The surface covered by this nanobody was a mostly helical face of its target, a DUF3136 domain-containing protein from Synechococcales. It mixed leucines, which suit hydrophobic partners, with charged side chains, which usually need water or a polar partner.

Target sequence: MAKAPKITIDELEAKYPLYCKALKLLVKEARAIEEIKRSLCWDRLALLHRSLPGRYKSPEHLMDLLQRPQPVS

Starting nanobody: EVQLAESGGGLVEPGGSLRLSCAASGRTSSILAMGWGRQAPGKQRELVATIDSGGLTSYVDSVKGRFTISRDNAKNTVYLQMNSLKPEDTAVYYCNAFLELPGGVVANSWGQGTQVTVSS

In silico complex, binder last:
Amino acid sequence: MAKAPKITIDELEAKYPLYCKALKLLVKEARAIEEIKRSLCWDRLALLHRSLPGRYKSPEHLMDLLQRPQPVS
Amino acid sequence: EVQLAESGGGLVEPGGSLRLSCAASGRTSSILAMGWGRQAPGKQRELVATIDSGGLTSYVDSVKGRFTISRDNAKNTVYLQMNSLKPEDTAVYYCNAFLELPGGVVANSWGQGTQVTVSS
Repeated sequence: MAKAPKITIDELEAKYPLYCKALKLLVKEARAIEEIKRSLCWDRLALLHRSLPGRYKSPEHLMDLLQRPQPVS
Repeated sequence: EVQLAESGGGLVEPGGSLRLSCAASGRTSSILAMGWGRQAPGKQRELVATIDSGGLTSYVDSVKGRFTISRDNAKNTVYLQMNSLKPEDTAVYYCNAFLELPGGVVANSWGQGTQVTVSS
């Protein structure tokens, strides 16, 4: 039952800065998720994600993570 | 502010090869990555390959092993070597630049497109 390290946005920005910039653009646009998924910005994000390890799950997961309040440590 | 000029399209038989080129000019210091998209008749444009300023590449599955993106760091030029071409690769191919603008804003710029036709 050892916990795997949780992925953070700070880790994403440090390791995959281009991906993180693309992700932040999409969130900043404040559009409905269905509209976002039809955009070329989403297509770029999806393509960049293919270079990420499997622990990063999906672009949708990371988008949700970016939009959560940062936990106080 | 970034201009993209594609070349290298044409007509080729199945199994053939083409090499596309894209030269970037203007505010090229804002370029974070370049890549190629394509739009087949009746379909939406899709990105197929990217290369970032550090040389990291990524491809969609349908072109992996057949297409190779590369960059001439000195010229702000990217190339797409397309081998083992299939009729389903027929599309207009567009060069793409992913840009960082002032204020941390990102944007895409697209070229005019070059036609690639694979037909026997």

Every structure and binding outcome here was computed, and none was measured. Residues are numbered sequentially along each chain, without an antibody numbering scheme. Each mutant was built on and compared with the baseline, the best design up to then. The starting nanobody had no reliably placed complex.

## Mutant 1: L32G

With L32G in place, predicted binding fell. The mutation removed a hydrophobic side chain from CDR1, but neither design docked convincingly, so no contact could explain the drop.

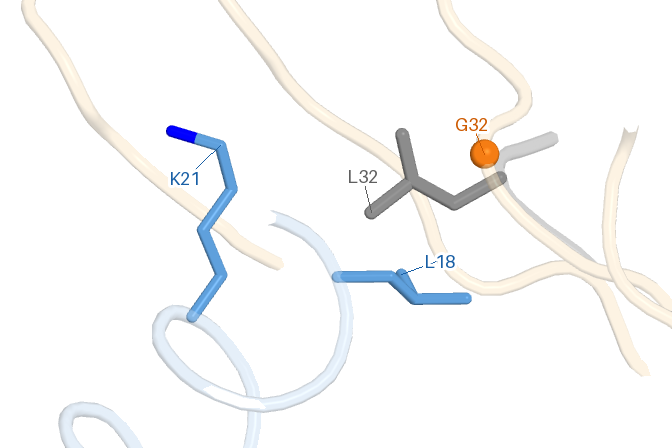
L32G is shown with target L18 and K21, with the old side chain gray, the new one orange and target residues blue. These views use one predicted model apiece and draw its polar contacts as dashes; only those that persist from model to model count as bonds in the text.

## Mutant 2: S58F and E100Y

The computed verdict on S58F in CDR2 and E100Y in CDR3 was reduced binding. Aromatic rings replaced a small polar group and an acid. The complex remained uncertain, and neither mutation could be blamed individually.

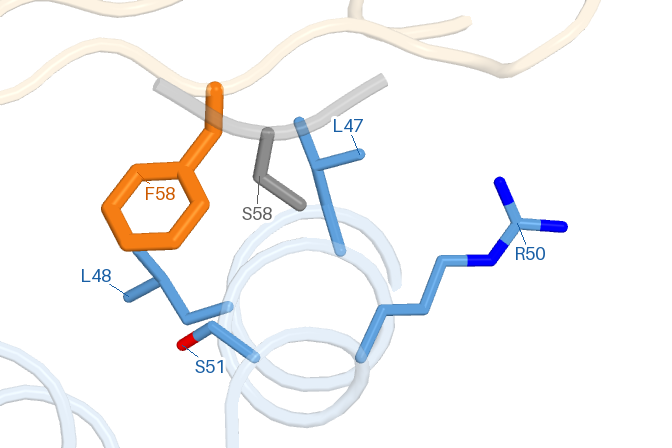
S58F is shown with target L47, L48, R50 and S51.

## Mutant 3: F98Y

Given F98Y, the mutant was expected to roughly equal the baseline. Adding a hydroxyl to this CDR3 ring produced no trustworthy interface, and the starting sequence stayed.

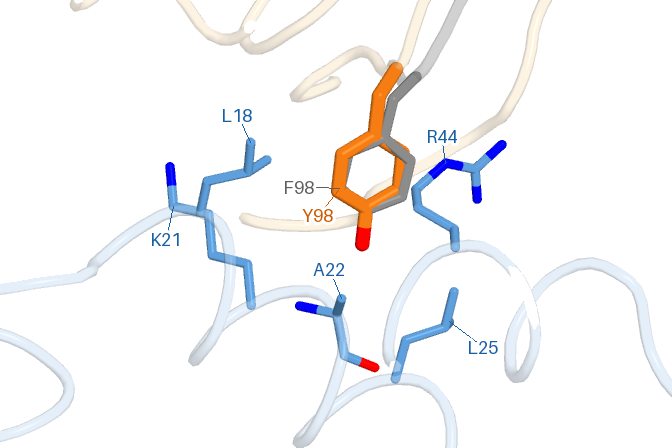
F98Y is shown with target L18, K21, A22, L25 and R44.

## Mutant 4: V106L

Once V106L was made, the binder was predicted to grip the target more tightly. A well-defined complex appeared, with this CDR3 leucine against target A22, L25 and L26. Leucine reaches farther than valine, which probably let it settle into that hydrophobic patch. This became the baseline.

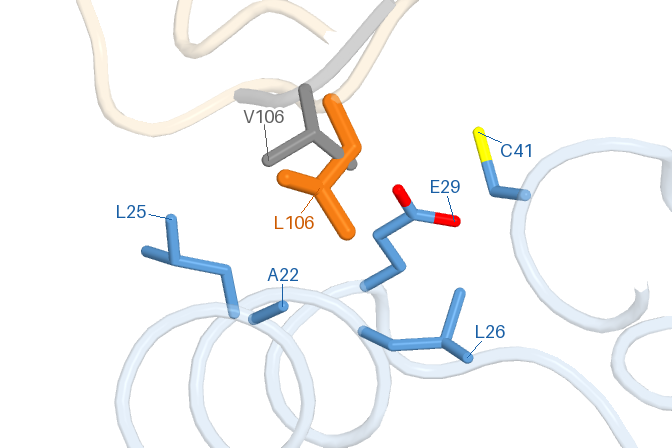
V106L is shown with target A22, L25, L26, E29 and C41, the old binder laid onto the new pose.

## Mutant 5: N108D

Swapping in N108D left predicted binding about level. The CDR3 aspartate kept asparagine's contact with target L40 and added a salt bridge to target R44. Binder L32, F98 and L106 gained packing, but binder A33 and T50 lost hydrogen bonds to R44, and T50 left target L48. The gains and losses may have cancelled, and N108 stayed.

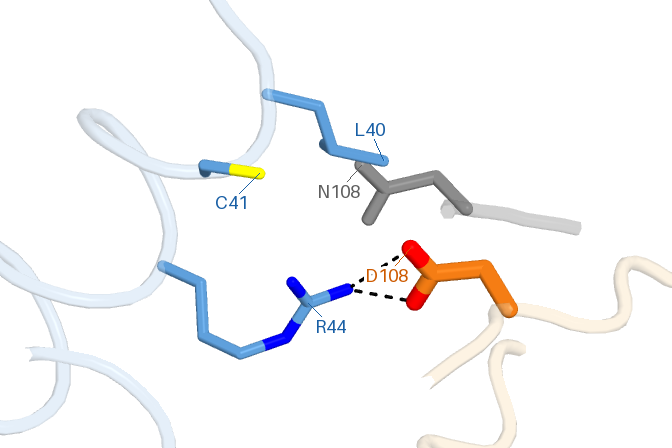
N108D is shown with target L40, C41 and R44.

## Mutant 6: T50R

With T50R in place, predicted binding fell sharply. The CDR2 threonine had hydrogen-bonded to target R44 and lain against target L47 and L48; with arginine, no dependable complex remained. A long cation plausibly crowded the leucines and repelled R44. T50 was kept.

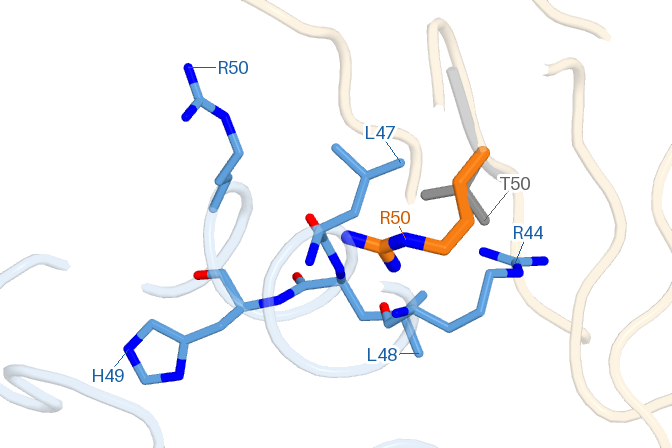
T50R is shown with target R44, L47, L48, H49 and R50, the mutant laid onto the earlier pose.

## Mutant 7: G54Y and F98A

The computed verdict on G54Y and F98A was improved binding. In CDR2, glycine had only grazed target L18, whereas tyrosine covered P17 and L18, nonpolar surfaces suited to a ring. In CDR3, phenylalanine had contacted target A22, C41, R44 and L48, while alanine retained only R44.

Target R44 also traded hydrogen bonds with binder A33 and T50 for one with N108, and binder L56 shifted from target S51 to L48. This comparison could not divide the credit, and both mutations were carried forward.

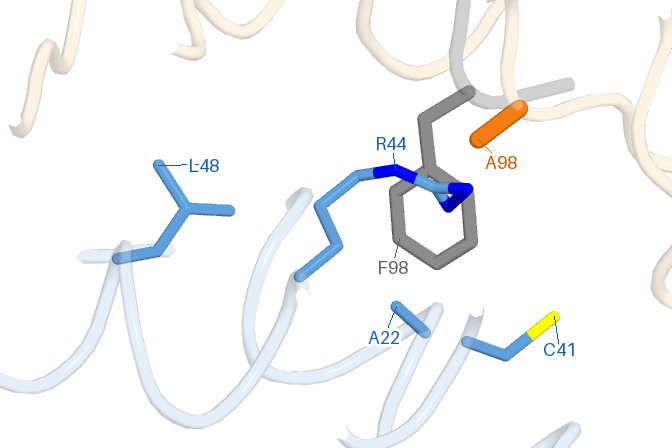
F98A is shown with target A22, C41, R44 and L48.

## Mutant 8: V105G and N108M

Given V105G and N108M, both in CDR3, the mutant was expected to surpass the baseline. Valine had made no lasting contact, and glycine merely brushed target L25 and E29. Methionine gave up asparagine's hydrogen bond to target R44 but lay along L40, C41 and R44. Its flexible, nonpolar chain could suit both the hydrophobic residues and arginine's hydrocarbon stem.

Elsewhere, binder L32 and L106 gained target A22, and binder V60 reached target L47. Binder L47 left target L40, and binder N96 lost its hydrogen bond to R44. The pair entered the baseline together.

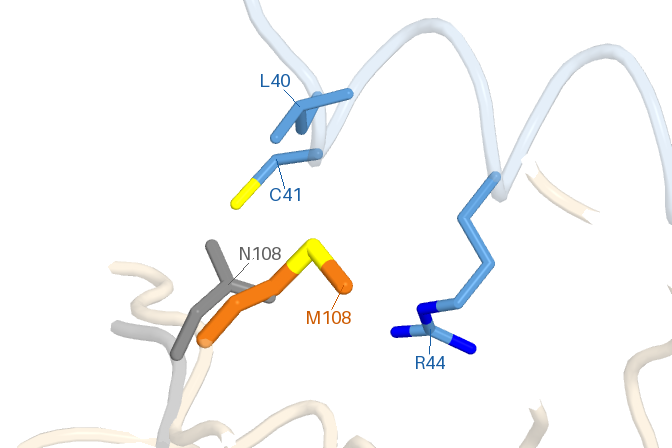
N108M is shown with target L40, C41 and R44.

## Mutant 9: A33G

Once A33G was made, the modelled grip tightened. The CDR1 alanine had rested against target R44, which glycine scarcely reached, and binder S58 lost contact with target L48. These losses did not explain the gain, though extra room or backbone freedom may have helped. G33 was carried forward.

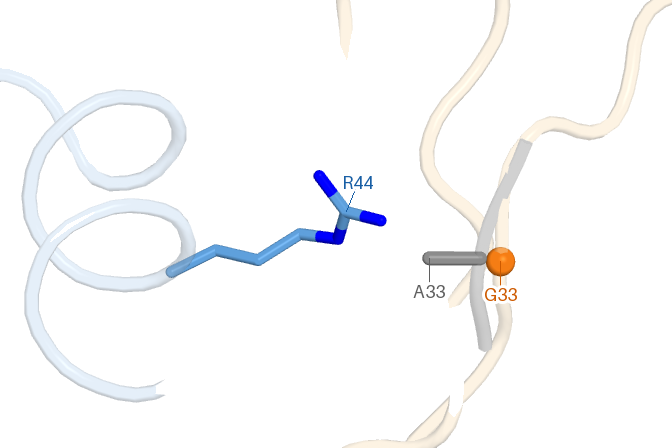
A33G is shown with target R44.

## Mutant 10: D52E

Swapping in D52E gave a weaker predicted binder. The longer CDR2 acid kept aspartate's contact with target L18, reached L48 and hydrogen-bonded to the Y19 backbone. More contact did not help, perhaps because pushing a charge between leucines cost it its surrounding water. D52 stayed.

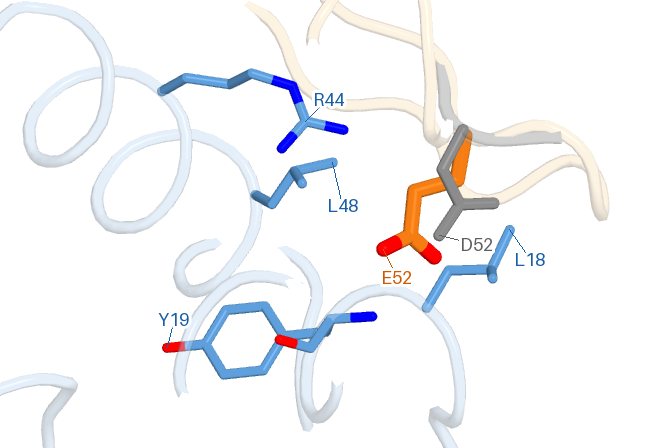
D52E is shown with target L18, Y19, R44 and L48.

## Mutant 11: L56Y and S58N

With L56Y and S58N in CDR2, predicted binding dropped steeply. Leucine had nestled against target Y16, L48 and L52, but tyrosine found no stable partner. Asparagine kept serine's packing on target L47 and hydrogen bond to S51, but lost the bond to the L47 backbone.

Binder T57 also lost its backbone bond to target S51, while binder L32 and T50 left target A22 and L48, respectively. The larger side chains may have unseated the loop, though their separate effects were unknown. Neither was kept.

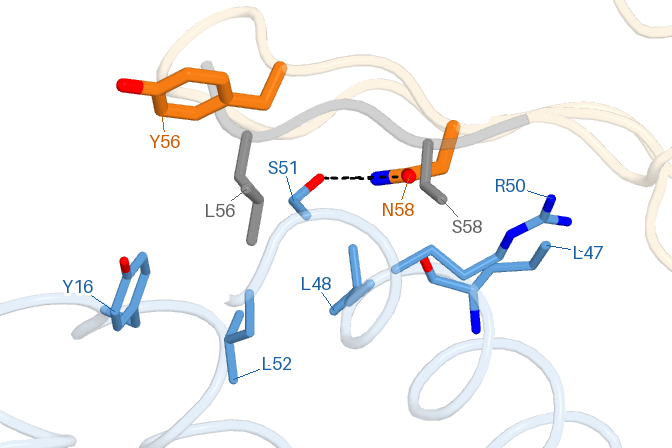
L56Y and S58N are shown with target Y16, L47, L48, R50, S51 and L52.

## Mutant 12: A98F

The computed verdict on A98F was reduced binding. The restored ring added target A22 and C41 to alanine's contact with R44. Binder T50 regained its hydrogen bond to R44 and S58 its contact with target L48, but binder L106 lost C41. The ring may have competed with that leucine for space. Alanine was preferable in this background and stayed.

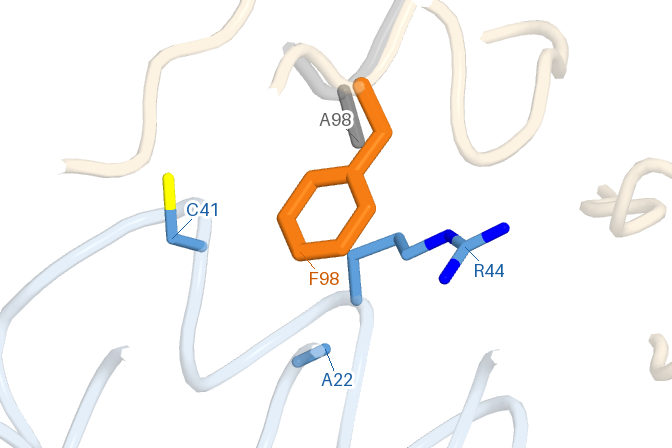
A98F is shown with target A22, C41 and R44.

## Mutant 13: A107G

Given A107G, the mutant was expected to match the baseline. Both residues at this CDR3 position only skimmed target C41, so the methyl group apparently contributed little. A107 remained.

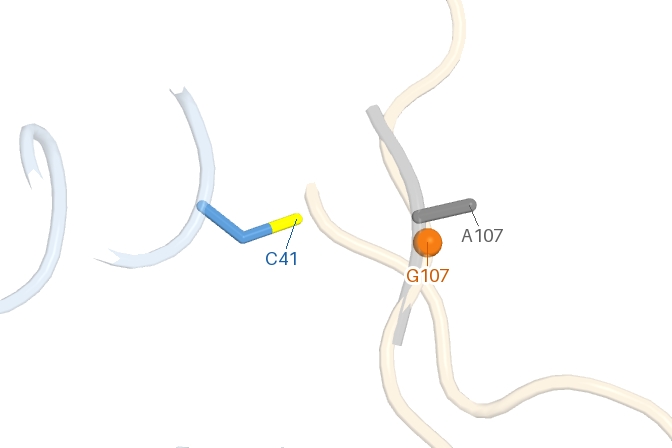
A107G is shown with target C41.

## Mutant 14: G104R

Once G104R was made, the predicted grip was about as tight as before. Glycine had grazed target L25, arginine made no persistent contact, and binder L32 slipped off target A22. This part of CDR3 probably left the charge in solvent. The baseline stood.

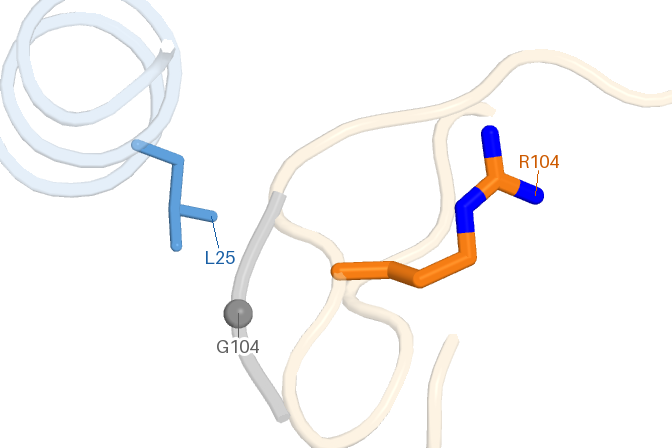
G104R is shown with target L25.

## Mutant 15: G105N

Swapping in G105N left predicted binding much like the baseline's. Glycine had brushed target L25 and E29; asparagine brushed only E29, without a hydrogen bond. Binder L32 again left target A22. G105 stayed.

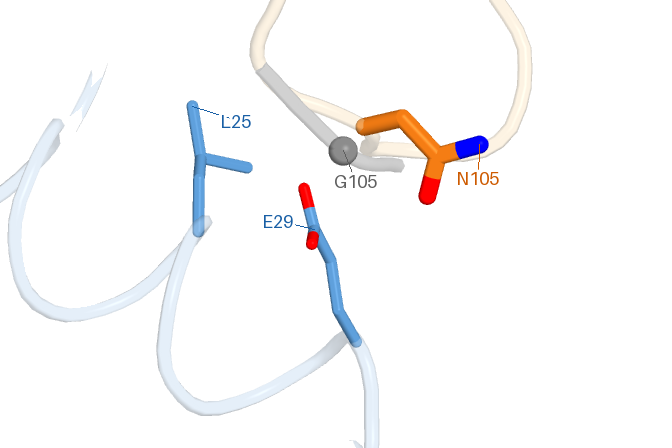
G105N is shown with target L25 and E29.

## Mutant 16: L32R and S58A

With L32R and S58A in place, predicted binding fell sharply. No reliable complex survived. L32 had lain against target K21 and A22, where arginine could meet a like charge. Alanine removed the hydroxyl of S58, which had hydrogen-bonded to target S51 and the L47 backbone. Either could have been responsible, and both were discarded.

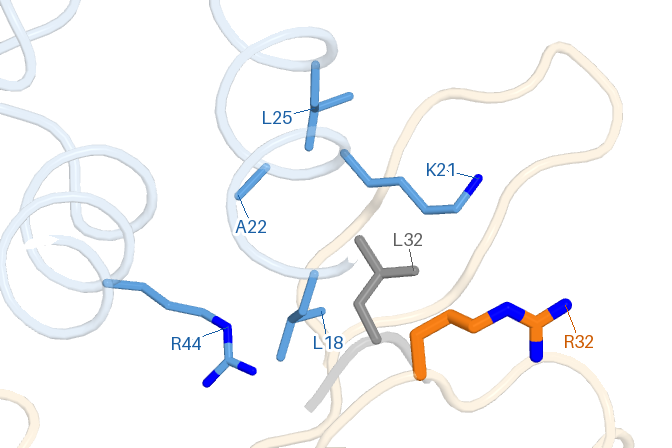
L32R is shown with target L18, K21, A22, L25 and R44.

## Mutant 17: G105V

The computed verdict on G105V was essentially unchanged binding. Valine kept only glycine's faint touch on target L25, and binder L32 lost target A22. Since this reversal cost so little, N108M probably supplied the gain in mutant 8. The baseline stood.

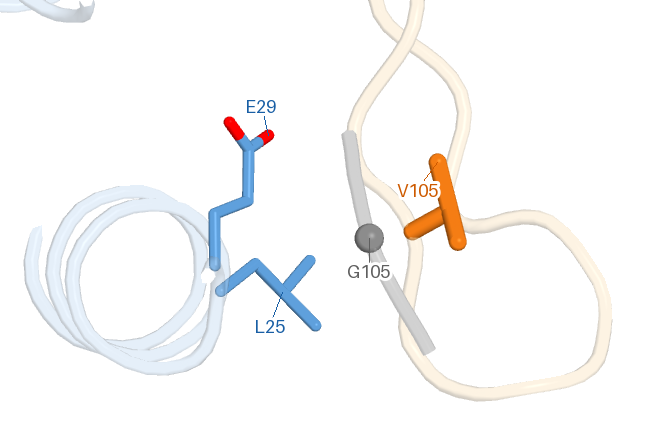
G105V is shown with target L25 and E29.

## What the predictions favored

The best design was mutant 9, carrying A33G, G54Y, F98A, V105G, V106L and N108M. It had a confidently modelled interface and far better predicted binding than the start.

Final nanobody: EVQLAESGGGLVEPGGSLRLSCAASGRTSSILGMGWGRQAPGKQRELVATIDSYGLTSYVDSVKGRFTISRDNAKNTVYLQMNSLKPEDTAVYYCNAALELPGGGLAMSWGQGTQVTVSS

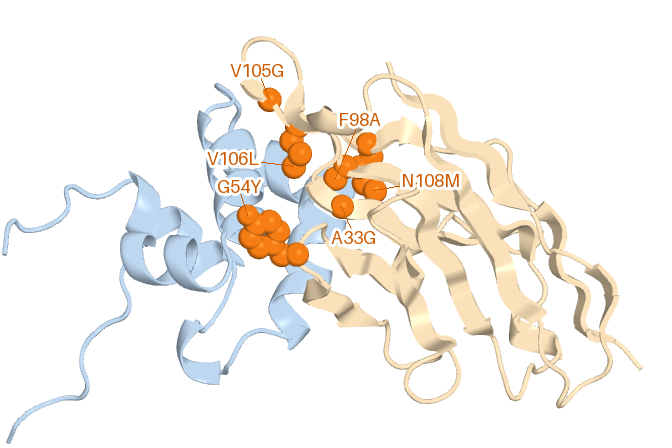
The final complex is shown with the target pale blue, the binder pale orange and side chains differing from the start as orange spheres.

The predictions favored nonpolar CDR3 side chains: leucine at 106 against target A22, L25, L26 and C41, and methionine at 108 along target L40, C41 and R44. Small residues were preferred at nearby binder positions 33 and 98, while 104, 105 and 107 tolerated the changes tried.

In CDR2, the favored design placed Y54 over target P17 and L18, and L56 against target Y16, L48 and L52, although neither was tested alone. It kept short polar residues at 50, 52 and 58, with S58 and the backbones of T57 and Y59 hydrogen-bonding to the target's L47–S51 stretch. Binder E100 and D61 formed salt bridges with target K21 and R50, respectively.

The predictions argued against arginine at binder position 50, a longer acid at 52 and restoring the ring at 98. Less certainly, they discouraged replacing L32, L56 or S58. They favored side chains that fitted the hydrophobic patches without crowding their neighbors, and an extra contact or salt bridge was not enough by itself.